Client: The target is the protein with UniProt accession Q9P4D8: MDFMKPETVLDLGNIRDALVRMEDTIIFNFIERSQFYASPSVYKVNQFPIPNFDGSFLDWLLSQHERIHSQVRRYDAPDEVPFFPNVLEKTFLPKINYPSVLASYADEINVNKEILKIYTSEIVPGIAAGSGEQEDNLGSCAMADIECLQSLSRRIHFGRFVAEAKFISEGDKIVDLIKKRDVEGIEALITNAEVEKRILDRLLEKGRAYGTDPTLKFTQHIQSKVKPEVIVKIYKDFVIPLTKKVEVDYLLRRLEDEEDDDATQKSGGYVDRFLSSGLY

The starting nanobody, numbered sequentially along its chain, is: QVQLVESGGGLVQAGGSLRLSCAASGFTFRSYTMAWFRRAPGKEREFVAYIYSSGGRTDYTDSVKGRFTISRDHAKNTVSLQMNSLRPEDTAVYYCAKDWGFEETYFDHWGQGTRVTVSA

Consultant: All structures and binding outcomes here are predicted, not measured.

Client: The first variant changes the binder's T to A at position 33, S to N at 54 and G to S at 55. T33 grazes target L12 and G13, S54 hydrogen-bonds to target D11, and G55 has no stable contact. Does this affect binding at all?

Consultant: Not really, it is predicted to be neutral, so the starting design remains the baseline. N54 rests against target D11 without the hydrogen bonds. The pose shifts: the backbones of binder F102 and E104 bond to target R16, while bonds to target S169 disappear. Gains and losses may cancel.

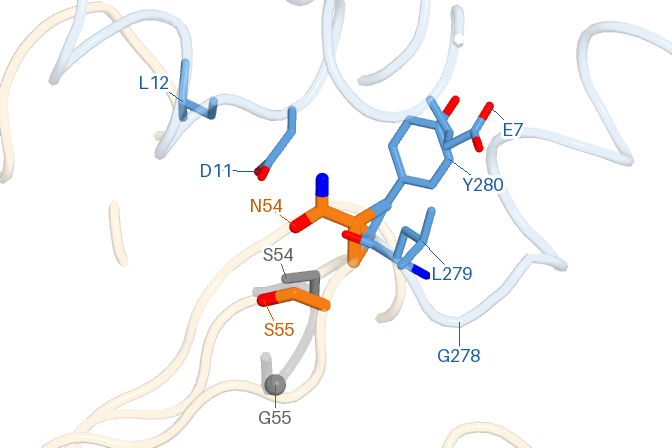
S to N at 54 and G to S at 55, with old side chains gray, new ones orange, and target residues, including D11 and Y280, blue. The close-ups each come from a single predicted structure, whose polar contacts are dashed; the discussion ignores those that don't recur across predictions.

Client: Is T to A at position 33 with S to W at 53 favourable? Binder S53, in CDR2, hydrogen-bonds to target D11.

Consultant: Neither favourable nor harmful, as modelled. W53 gives up those bonds and lies against target L12, F274 and L275, apparently an even trade of polar for hydrophobic contact.

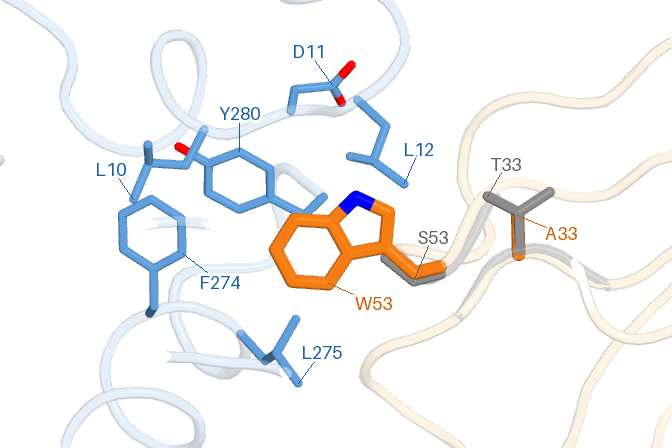
S to W at 53 and T to A at 33 near target L12, F274 and L275, with the old binder overlaid on the new pose.

Client: I need something at least as good as the baseline. Does T to A at position 33 with K to A at 98 clear that bar? Binder K98, in CDR3, has no lasting target contact.

Consultant: Yes, it is predicted to match the baseline, which stays. A33 grazes target L12, and A98 makes no stable contact. Binder W100 picks up target A165 and S169 as binder S31 and Y32 lose contacts with S169, perhaps just redistributing the grip.

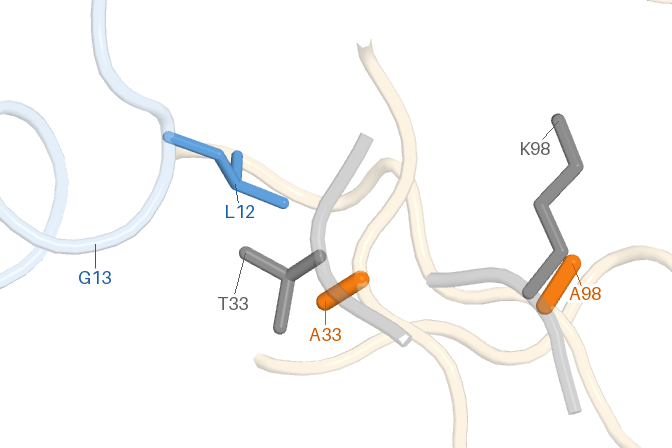
T to A at 33 and K to A at 98, with target L12 and G13.

Client: I might order T to A at position 33, D to E at 59 and T to V at 105. Binder D59 has no stable contact, while T105 hydrogen-bonds to target R16 and, through its backbone, R198. Is binding better or worse?

Consultant: Neither, it is computed to be about the same, so nothing carries forward. Valine lacks the hydroxyl that bonds to target R16, but still touches it and keeps the backbone bond to R198. Its similar shape may suffice.

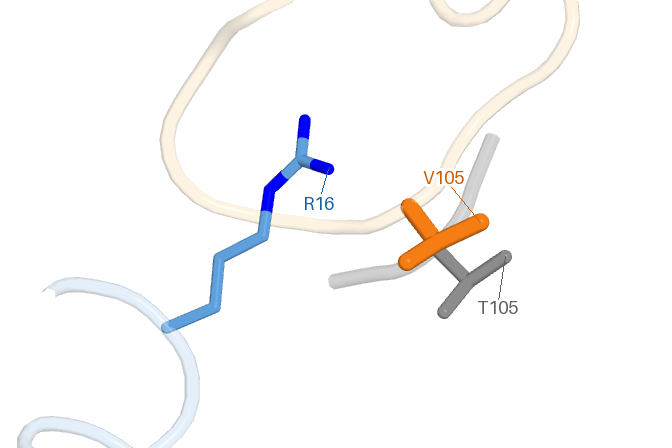
T to V at 105 beside target R16.

Client: Does T to G at position 33 with D to E at 59 do anything to binding? Of the old residues, only T33 reaches the target, lightly, at L12 and G13.

Consultant: Yes, it strengthens predicted binding and becomes the baseline. Neither new residue holds a target contact. The backbones of binder W100 and F102 gain bonds to target K166 and R16, respectively, but the previous, neutral variant gains those too, so the contacts don't explain the improvement.

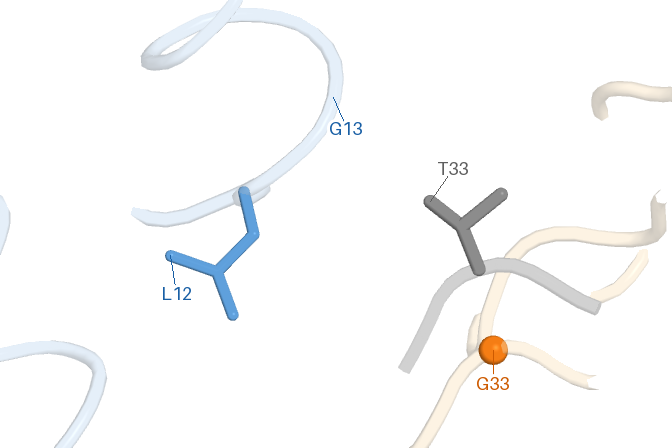
T to G at 33, with target L12 and G13.

Client: Could you say whether Y to R at position 52 is favourable? In the baseline, this CDR2 tyrosine lies against target G13.

Consultant: No, the prediction is unfavourable, and Y52 stays. R52 still touches target G13 and adds a salt bridge to D17, but binder W100 and F102 lose their backbone bonds to target K166 and R16. The new charge pair may come at the cost of CDR3's fit.

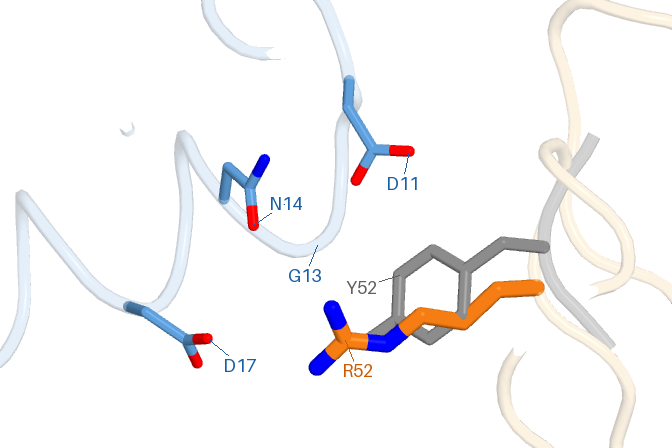
Y to R at 52, with target G13, N14 and D17.

Client: Does G to A at position 33 with H to Y at 109 at least equal the baseline? Neither old binder residue has a stable target contact.

Consultant: Yes, it is expected to match it, without replacing it. Neither new residue engages the target either, which probably explains the tolerance.

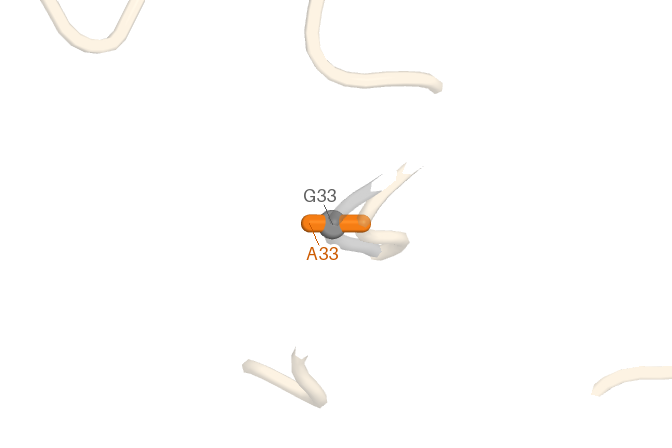
G to A at 33, with no target residue near enough to draw.

Client: Suppose I order F to R at position 27 with G to A at 33. Both are CDR1 positions without lasting target contacts. Better or worse?

Consultant: Far worse; predicted binding drops sharply, and the binder cannot be placed reliably. A33 is tolerated in other variants, so suspicion falls on R27. Phenylalanine here commonly tucks into the nanobody to support CDR1, and a charged replacement could unsettle that loop.

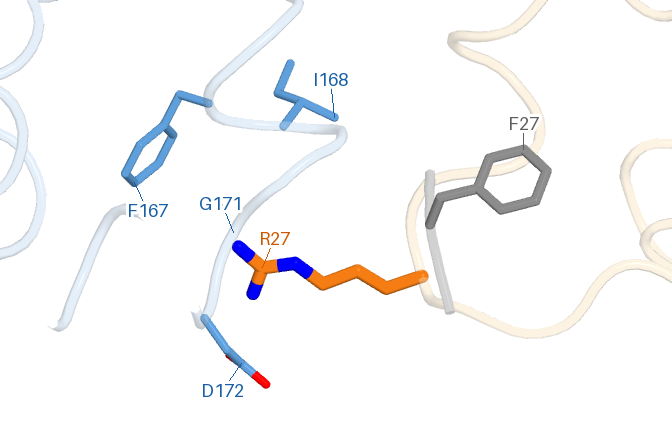
F to R at 27, with target F167, I168 and D172, and the old binder overlaid on the new pose.

Client: Does T to K at position 28 with H to Y at 109 change binding? Binder T28 only brushes target S169, and H109 has no stable partner.

Consultant: Yes, modelled binding strengthens, and both mutations join the baseline. K28 hydrogen-bonds to the backbone of target I168, and binder W100 gains contact with target I190. Y109 stays unengaged, so lysine's longer reach is the likelier cause, though it isn't tested alone.

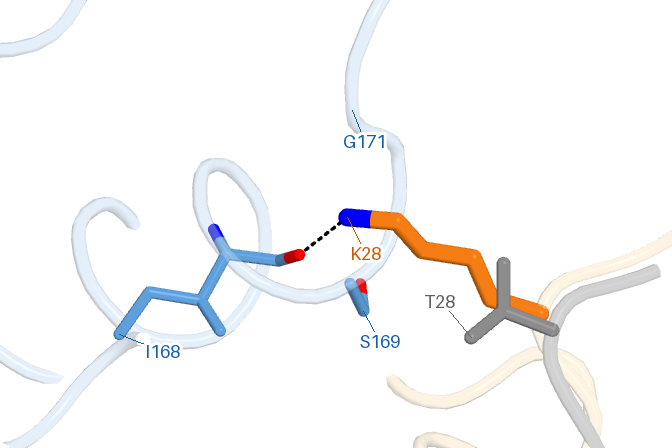
T to K at 28, with target I168, S169 and G171.

Client: Is G to A at position 101 a favourable change? This CDR3 glycine lightly touches target L12, R16 and K166.

Consultant: It is predicted to be neutral, so glycine stays. A101 meets target V195 and bonds through its backbone to R16, while binder W100 and F102 lose some contacts. A methyl group seems to fit, for no net gain.

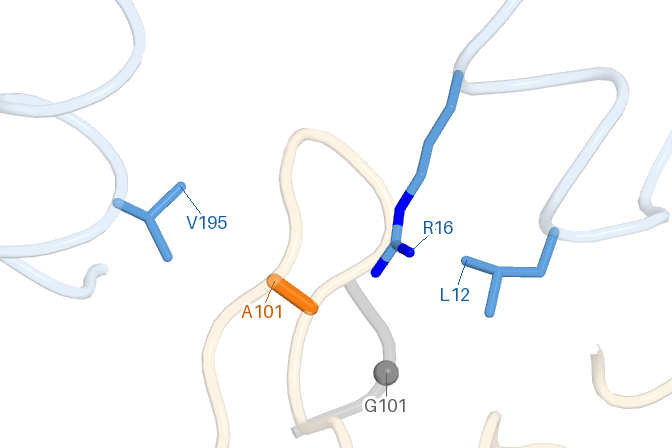
G to A at 101, with target L12, R16 and V195.

Client: Does F to L at position 102 with E to R at 104 meet the baseline's standard? Binder F102 sits against target V162, K166, I190 and E247. Binder E104 touches target V195 and I199 and forms a salt bridge with R202. Both backbones bond to target R16.

Consultant: No, it falls far short in the prediction, with no dependable placement on the target. Arginine would put a positive charge near target R202, and leucine offers less surface than the aromatic ring. Either or both could be responsible.

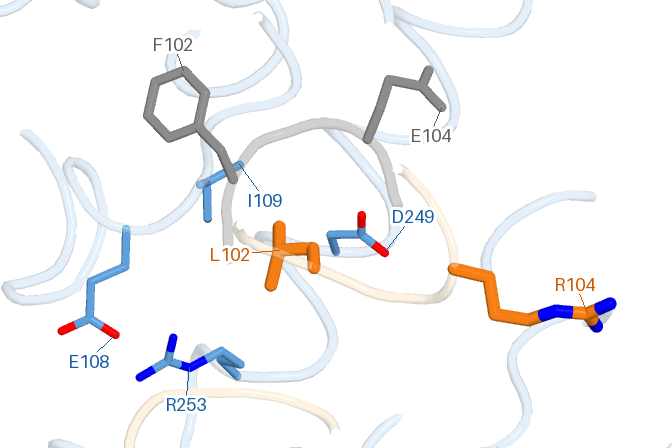
F to L at 102 and E to R at 104, with target E108, I109, D249 and R253, and the old binder overlaid on the new pose.

Client: I'm considering K to R at position 28, where the binder's lysine bonds to the backbone of target I168. Does it bind better or worse?

Consultant: Neither, predicted binding is about the same, and K28 stays. Arginine makes the same bond, suggesting that either long, positively charged donor serves.

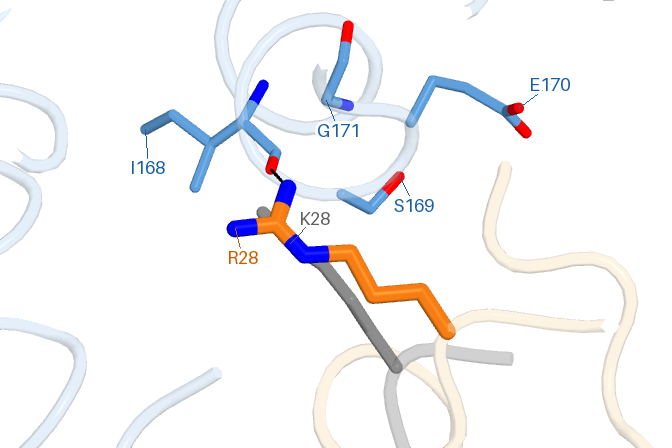
K to R at 28, with target I168, S169 and E170.

Client: Do S to I at position 31 and G to Q at 101 have any effect? Binder S31 rests against target S169, and G101 skims target L12, R16 and K166.

Consultant: Yes, they greatly weaken predicted binding, leaving no trustworthy pose. Glutamine may be too bulky where glycine and alanine fit, though branched isoleucine at 31 could also contribute.

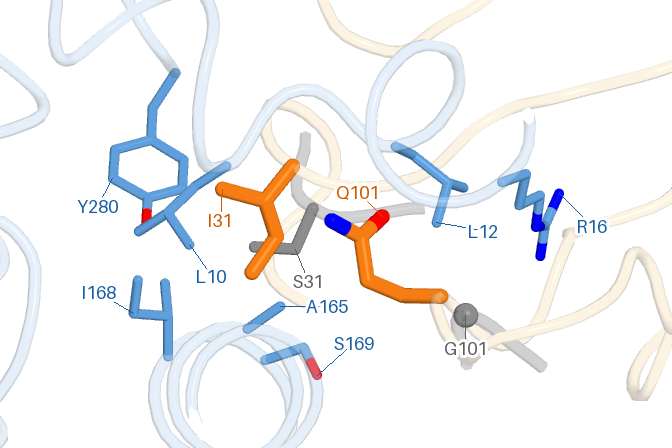
G to Q at 101 and S to I at 31, with target L12, R16 and S169.

Client: Would S to M at position 31 with Y to H at 109 be favourable? Binder S31 touches target S169, while Y109 has no stable contact.

Consultant: Yes, it is predicted to be favourable and becomes the baseline. M31 keeps target S169 and reaches the hydrophobic I168 and L275, while binder Y50 and G101 gain bonds to target R16. Flexible, nonpolar methionine plausibly suits this patch. The restored H109 makes no stable contact, although its contribution isn't separated.

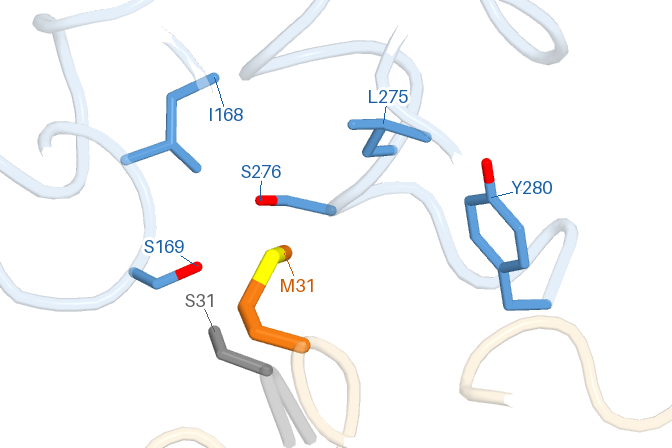
S to M at 31, with target I168, S169 and L275.

Client: Which design comes out best overall?

Consultant: That latest baseline: QVQLVESGGGLVQAGGSLRLSCAASGFKFRMYGMAWFRRAPGKEREFVAYIYSSGGRTEYTDSVKGRFTISRDHAKNTVSLQMNSLRPEDTAVYYCAKDWGFEETYFDHWGQGTRVTVSA

It carries T to K at position 28, S to M at 31, T to G at 33 and D to E at 59. It is predicted to bind far better than the start, with moderate confidence in the interface.

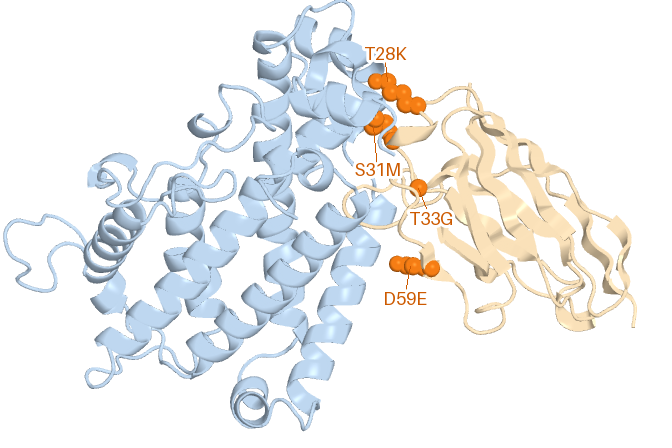
The final complex, with the target pale blue, the binder pale orange and side chains that differ from the start as orange spheres.

Client: What does this target want from a binder?

Consultant: The predictions favour an acidic, aromatic CDR3. Binder D99, E103 and E104 pair with target R16, K166 and R202, respectively. Binder W100 and Y106 cover target N192 and V195, while binder F102 meets target L12, A165 and K166. Target R16 is a hub, also bonding to binder Y50, G101, F102 and T105.

Elsewhere on the binder, they favour a long, positive donor at 28, methionine at 31, a small residue at 33 and tyrosine over arginine at 52, with R57 pairing with target D17. They argue against charge at 27, bulk at 101, and losing the ring at 102 while reversing the charge at 104, although each of those warnings comes from paired mutations.